Minibinder variants against a bacterial restriction endonuclease

A helical phenylalanine stands out in this site on a bacterial restriction endonuclease, amid nonpolar side chains, histidines and charged residues. The binder is a helical miniprotein of 81 residues.

Target sequence: MNNFQREGAISNTQVGRDFELRAQKILAGHGLELNLNHKVPCGLGNLKKNHAFDLGSDNPRIIVECKTQTWTSGGNIPSAKMKNWAEAMFYFHMAPPDYRKIFFAERSHRMGYKESLLSYFRRTQAHMIPYDVEFWELDRDSDALVRPEDQI

Starting binder sequence: MKTIREKYEEVKRQSTVRDPGALAKLARLFELYEMKKNGDDASADEVHSEIFELFLKLGKYPGAKSLVRAFEKAAREEVAQ

In silico complex, binder last:
């Protein structure tokens, strides 16, 4: 049992780091050996600056953003967190185009709705999402990846 | 090879969006894309932040989300200059 509990002694930064390590292990089980905090030069033309992706590699070229954000406690749209997700998509766009792009998210539902937070983001922010982004969704309760056809 | 200006005009011509605010933001995106020789990290941060904010603002105009997509495609292509 890991220490992903949301108690007063565990910060959001610790929850995010623990999820990155979990994603790293899962991706390694699929043959993707990735480094934490992997820096890649991002930007347009000559105006580039290194951006640190949560996981990545240069050989093969892979970058990953890991997100554990959930619906608000009231079941409302977490708009500040959605901006954070859109910013991840922005840096995927600004990375060299031959990097494989994986958005690794924890599955989150709200009461009374079938649509997960990831599905909501993909539907409402499609214009922000590069065409070549892969979505990997982890069901925390089962500790299993959601099949692509079940990512609704 | 197409120049940045030619890419902007092509995107504008192919779009049905006519809102002056949306078109001004598209023009600003291509202007920021043309910026070169700026090696200052703080300057790079400012340009990247402005591009990201323009993407968000464009998403609020009816039908203008397609302009963000079109800019992304044009920006990934080689610039003639």
């Amino acid at each position: 049992m890991n220490n992903f509990q949301r108690e007063g002694a565990i910060s959001n930064t610790q929850v995010g780091r623990d999820f990155e390590l979990r994603a790293q292990k899962i991706l390694a089980g699929h043959g993707l050996e990735l480094n934490l905090n992997h820096k890649v030069p991002c930007g347009l033309g000559n105006l580039k600056k290194n951006h640190a992706f949560d996981l990545g590699s240069d050989n093969p070229r892979i970058i990953v953003e890991c997100k554990t954000q959930t619906w608000t406690s009231g079941g409302n749209i977490p708009s500040a967190k959605m901006k954070n997700w859109a910013e991840a998509m922005f840096y995927f766009h600004m990375a060299p185009p031959d990097y494989r792009k994986i958005f690794f998210a924890e599955r989150s539902h709200r009461m009374g709705y079938k649509e997960s937070l990831l599905s909501y983001f993909r539907r409402t922010q499609a214009h922000m999402i590069p065409y070549d982004v892969e979505f990997w969704e982890l069901d925390r309760d089962s500790d299993a990846l959601v099949r692509p056809e079940d990512q609704i | 090879m197409k120049t940045i200006r030619e890419k902007y005009e092509e995107v504008k011509r192919q779009s049905t969006v006519r809102d002056p605010g949306a078109l001004a933001k598209l023009a600003r995106l291509f202007e920021l894309y043309e910026m070169k020789k700026n090696g200052d990290d703080a300057s790079a941060d400012e340009v990247h932040s402005e591009i990201f904010e323009l993407f968000l603002k464009l998403g609020k105009y009816p039908g203008a989300k397609s302009l963000v997509r079109a800019f992304e495609k044009a920006a990934r292509e080689e610039v003639a200059q």

Every structure and outcome here comes from computer prediction, with nothing measured at the bench. Each candidate makes substitutions in the binder and is compared with the working design, the best one up to that point.

E72L, in helix 4, is expected to enhance affinity greatly. The glutamate rests against target H93, and the leucine keeps that contact, although binder R69 loses a hydrogen bond to the backbone of target I129. A nonpolar side chain probably covers the histidine ring without the cost of partly burying a charge. E72L enters the working design.

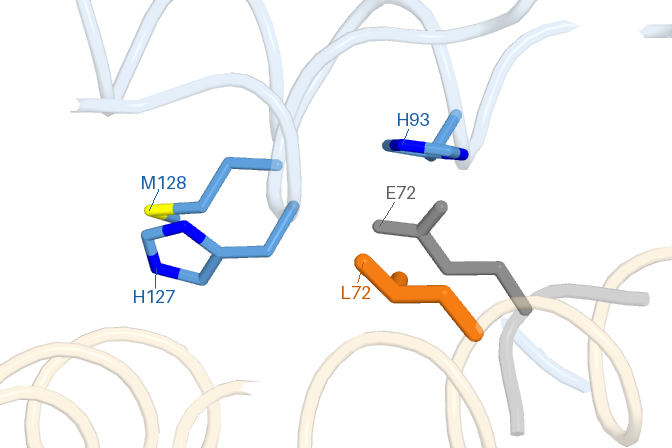
E72L is shown with the old side chain in gray, the new one in orange, and target H93, H127 and M128 in blue. Each close-up shows one of several predicted models, with close polar atoms joined by dashes; only those that persist from model to model count as bonds in the text.

With R69L, also in helix 4, predicted affinity decreases sharply. The arginine lies against target H127, whereas the leucine only grazes target H93. Binder V68 also loses H127, and binder R76 loses its salt bridge to target D132, suggesting that the disturbance spreads along the helix. R69 stays.

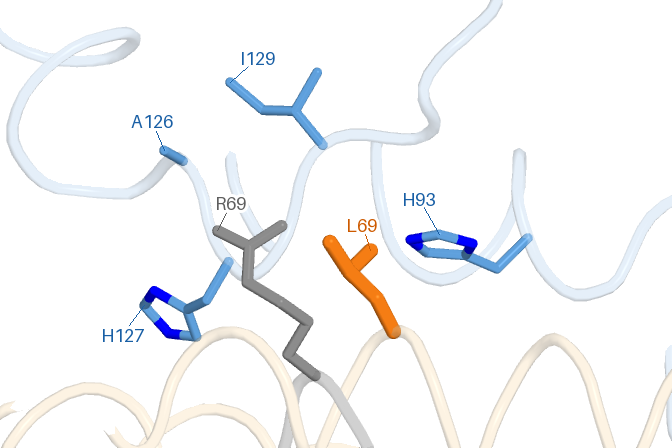
R69L is shown with target H93, A126, H127 and I129.

The helix 3 candidate D41A + F55L is predicted to bind more tightly. The aspartate contacts target K49, while the alanine merely brushes that region. Leucine at 55 meets target F90 and M128 as the phenylalanine does. Binder K36 now reaches target L44, and binder L72 reaches target M128. Smaller side chains may let the binder settle closer, but neither substitution can be credited alone. Both are carried forward.

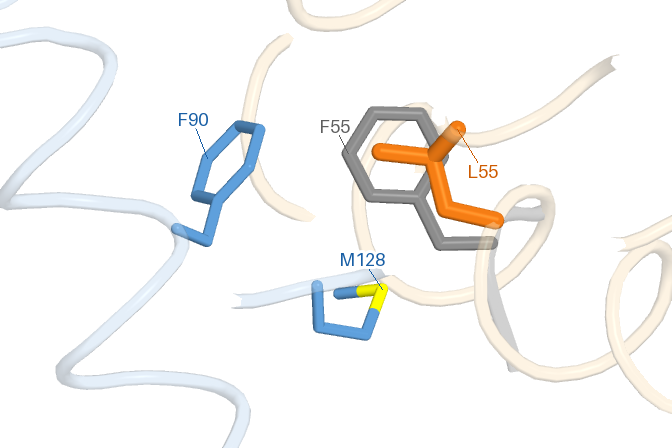
F55L is shown with target F90 and M128.

R69A + R76E, in helix 4, leaves predicted affinity about the same. Alanine preserves the contact with target H127, so position 69 apparently does not require arginine. Binder R76 touches target P97 and Y131, hydrogen bonds to the P97 backbone and pairs with target D132, but sits near positive target K101. Glutamate gives all this up and faces the like charge of D132. Losses and relief may offset each other, and the pair is set aside.

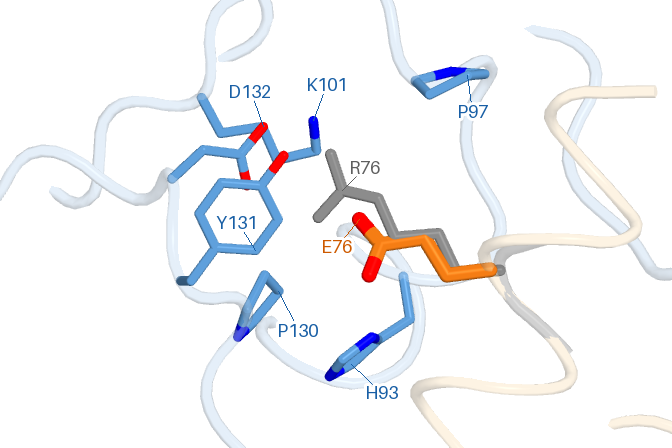
R76E is shown with target P97, K101, Y131 and D132.

V68K, in helix 4, is expected to reduce affinity severely. The valine sits against target H127, but with lysine the complex cannot be modelled reliably, so its contacts are unknown. A long, charged side chain plausibly fits poorly where a compact nonpolar one sits. The working design keeps V68.

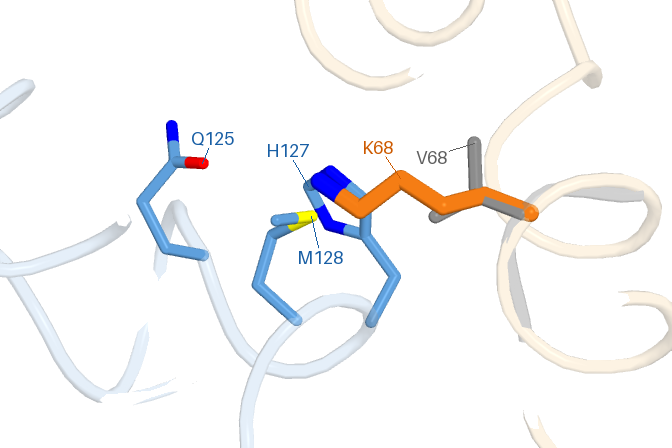
V68K is laid onto the earlier design's pose beside target Q125, H127 and M128.

Predicted affinity holds steady with I51A, in helix 3. Both side chains touch target F90, though binder K36 loses its contact with target L44. The extra bulk of isoleucine seems dispensable, but the substitution is not adopted.

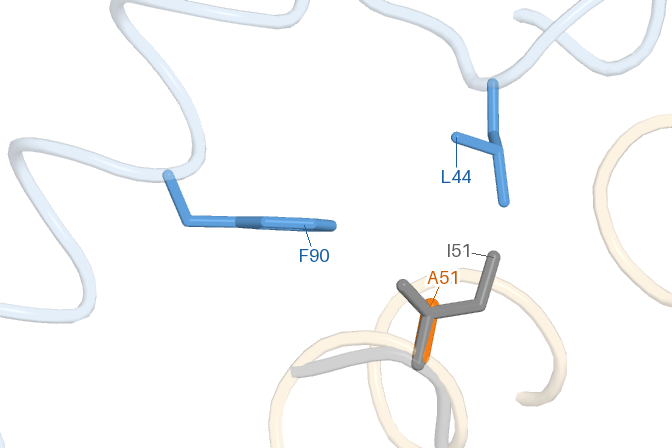
I51A is shown with target L44 and F90.

H48M, in helix 3, is expected neither to help nor to hurt. The histidine leans on target F90, and the flexible methionine extends to target L44, L47 and M94 as well. These added nonpolar contacts do not explain the flat outcome. H48 remains.

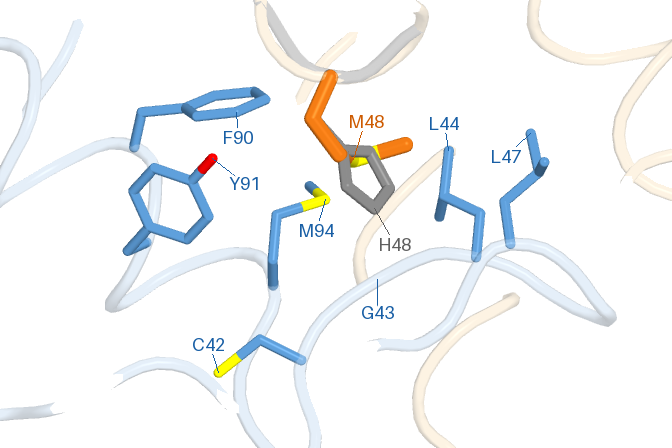
H48M is shown with target L44, L47, F90 and M94.

The candidate with V79Y, near the end of helix 4, is predicted to bind about as tightly as the working design. Valine touches target L44 and M94. Tyrosine keeps M94, adds target P41, K48 and A95 through P97, and hydrogen bonds to the P41 backbone. It leaves L44, however, and binder H48 loses target F90, which may cancel the gains. V79 is retained.

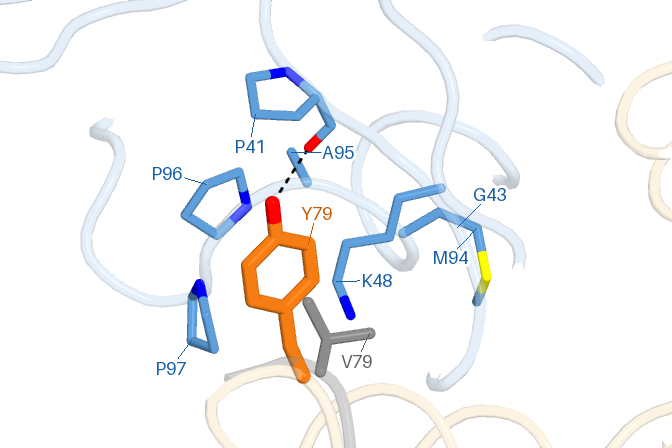
V79Y is shown with target P41, K48, M94, A95, P96 and P97.

F52M + R76K, in helices 3 and 4, is predicted to bind far more weakly. The phenylalanine spans target K83, A86, E87, F90 and M128, of which methionine keeps only F90. Lysine at 76 holds none of the arginine's interactions. Loss of the broad aromatic ring is the likelier cause, given the earlier tolerance at 76, but the pair does not isolate it. Neither is kept.

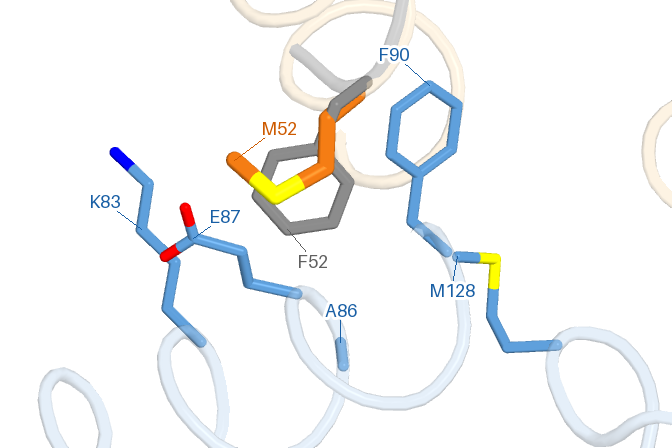
F52M is shown with target K83, A86, E87, F90 and M128.

A75W, in helix 4, makes little difference to predicted affinity. Alanine scarcely reaches target L44 and M94, while tryptophan lies against both and against target G43. Binder G39 also gains a backbone hydrogen bond to target N46. The contacts do not show why no benefit follows, and A75 stays.

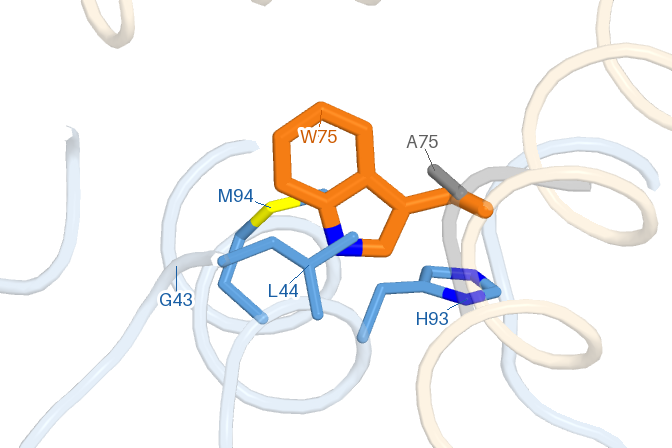
A75W is shown with target G43, L44, H93 and M94.

With Y33L, in helix 2, predicted affinity increases. Both residues contact target L44, so the contacts alone do not account for the gain. A smaller aliphatic side chain may fit this loop leucine better than a ring bearing a hydroxyl. Y33L joins the working design.

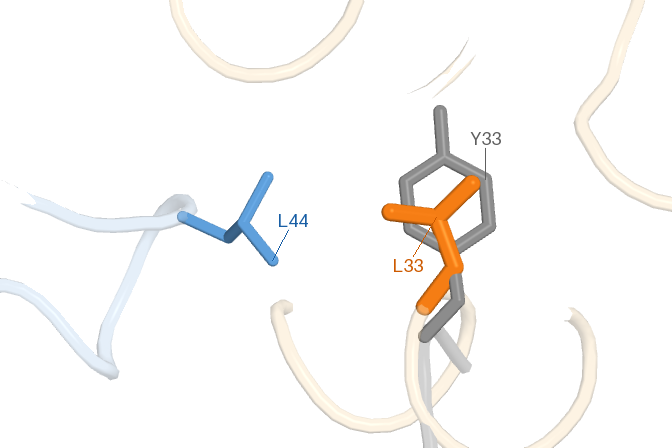
Y33L is shown with target L44.

R76E, now on its own, has no clear effect on predicted affinity. The arginine's interactions with target P97, Y131 and D132 give way to contact and a hydrogen bond with target H93. Among other shifts, binder R69 gains a hydrogen bond to Y131 and binder A80 leaves P97. This edge appears to accept alternative polar arrangements. R76 stays.

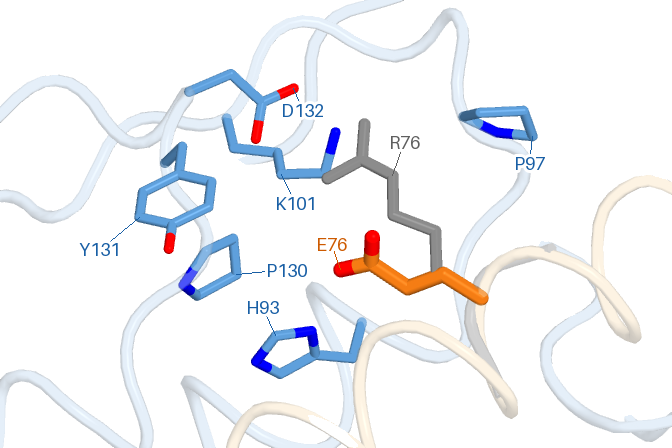
R76E is shown with target H93, P97, Y131 and D132.

D40N + E53H is expected to leave affinity much as it is. Position 40, in the loop before helix 3, goes from skimming target N46 and L47 to having no stable partner. In helix 3, position 53 trades a salt bridge with target K83 for a hydrogen bond and close contact, perhaps a fair exchange. Binder K36 and K37 lose their backbone hydrogen bonds to target N46. The pair is not carried forward.

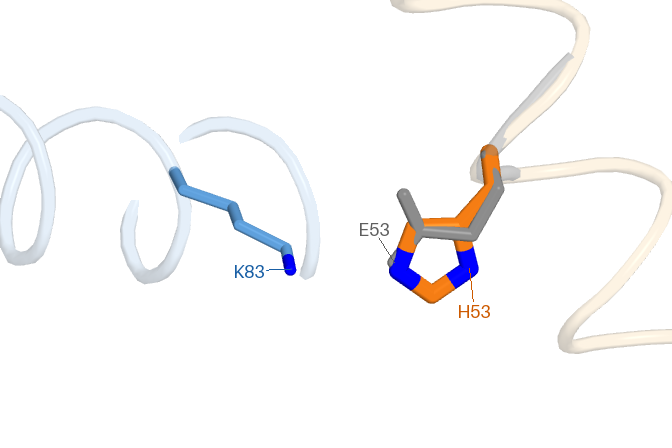
E53H is shown with target K83.

For K36R, in helix 2, computed affinity is essentially unchanged. Arginine keeps the contact with target L44 and adds target G45, while binder H48 shifts its hydrogen bond from the backbone of target L47 to that of L44. The bond from position 36 to target N46 joins main chain to main chain, which may be why it survives. K36 is retained.

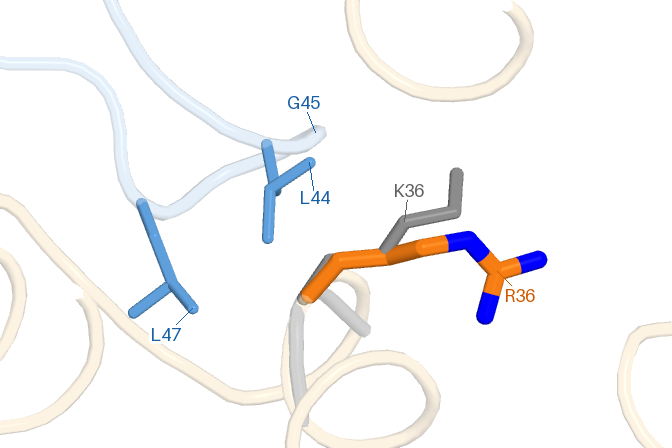
K36R is shown with target L44, G45 and L47.

A41H + A44V, in helix 3, is predicted to be neutral for binding. Histidine finds no lasting contact where alanine has only faint ones. Valine adds target K48 to the L47 and K49 contacts of position 44, but binder K36 and K37 lose their bonds to target N46, and binder V79 loses target L44. These effects may balance, and neither substitution is adopted.

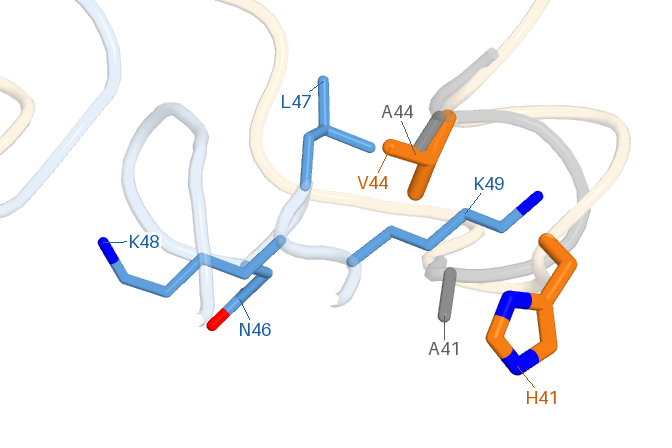
A41H + A44V is shown with target N46, L47, K48 and K49.

L55M, in helix 3, is expected to hurt binding substantially. Methionine still meets target F90 and M128, and binder L56 and R69 even gain contacts. However, binder L33, A44 and V68 separate from target L44, K49 and H127, respectively. Side chain shape at 55 may govern how the whole binder sits. L55 stays.

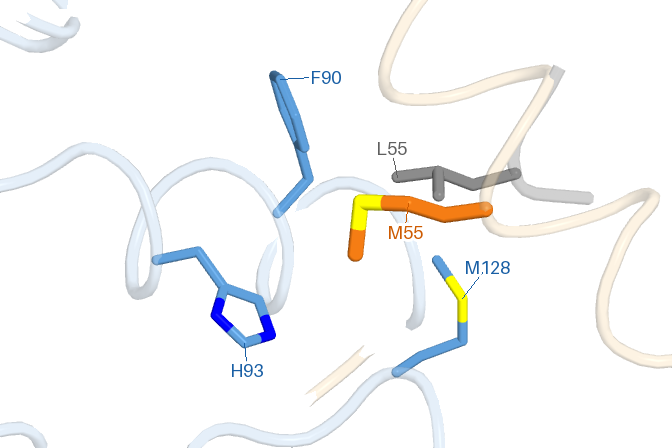
L55M is shown with target F90, H93 and M128.

With D45L, in helix 3, predicted affinity hardly moves. Leucine remains against target K49 but cannot form the aspartate's salt bridge, suggesting that this charge pair adds little net benefit. D45 is kept.

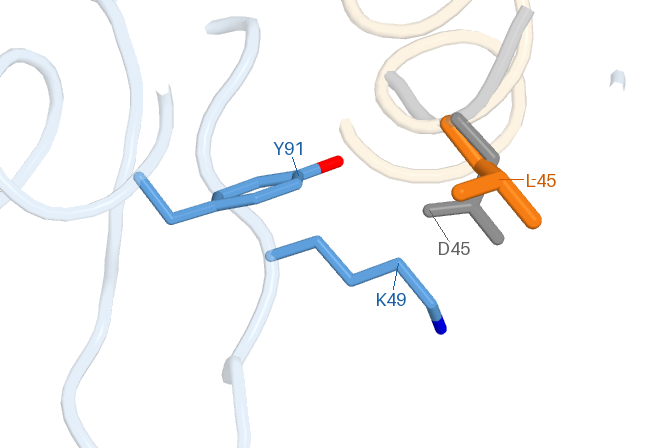
D45L is shown with target K49 and Y91.

The best design overall carries Y33L + D41A + F55L + E72L. Its interface is modelled with confidence, and it is predicted to bind far more tightly than the starting binder.

Final binder sequence: MKTIREKYEEVKRQSTVRDPGALAKLARLFELLEMKKNGDAASADEVHSEIFELLLKLGKYPGAKSLVRAFLKAAREEVAQ

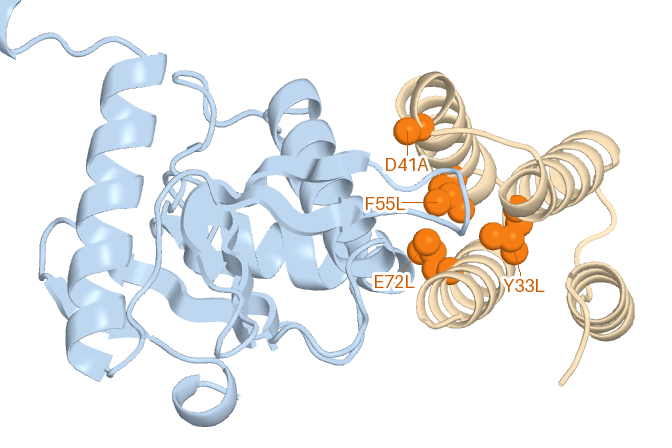
The final complex is shown with the target in pale blue, the binder in pale orange, and side chains that differ from the start as orange spheres.

For this target, the predictions favor well-fitted nonpolar side chains: leucine at binder 72 against target H93 and M128, leucine at 33 against target L44, and valine at 68 against target H127. Over target F90 and M128 they favor leucine at binder 55 and probably phenylalanine at 52, though the evidence for 52, like that for alanine at 41, comes only from paired substitutions. The salt bridges made by binder 45, 53 and 76 appear replaceable, and added bulk at 44, 75 or 79 brings no predicted gain. The predictions argue against glutamate at binder 72, lysine at 68, leucine at 69, methionine at 55 and the F52M + R76K pair.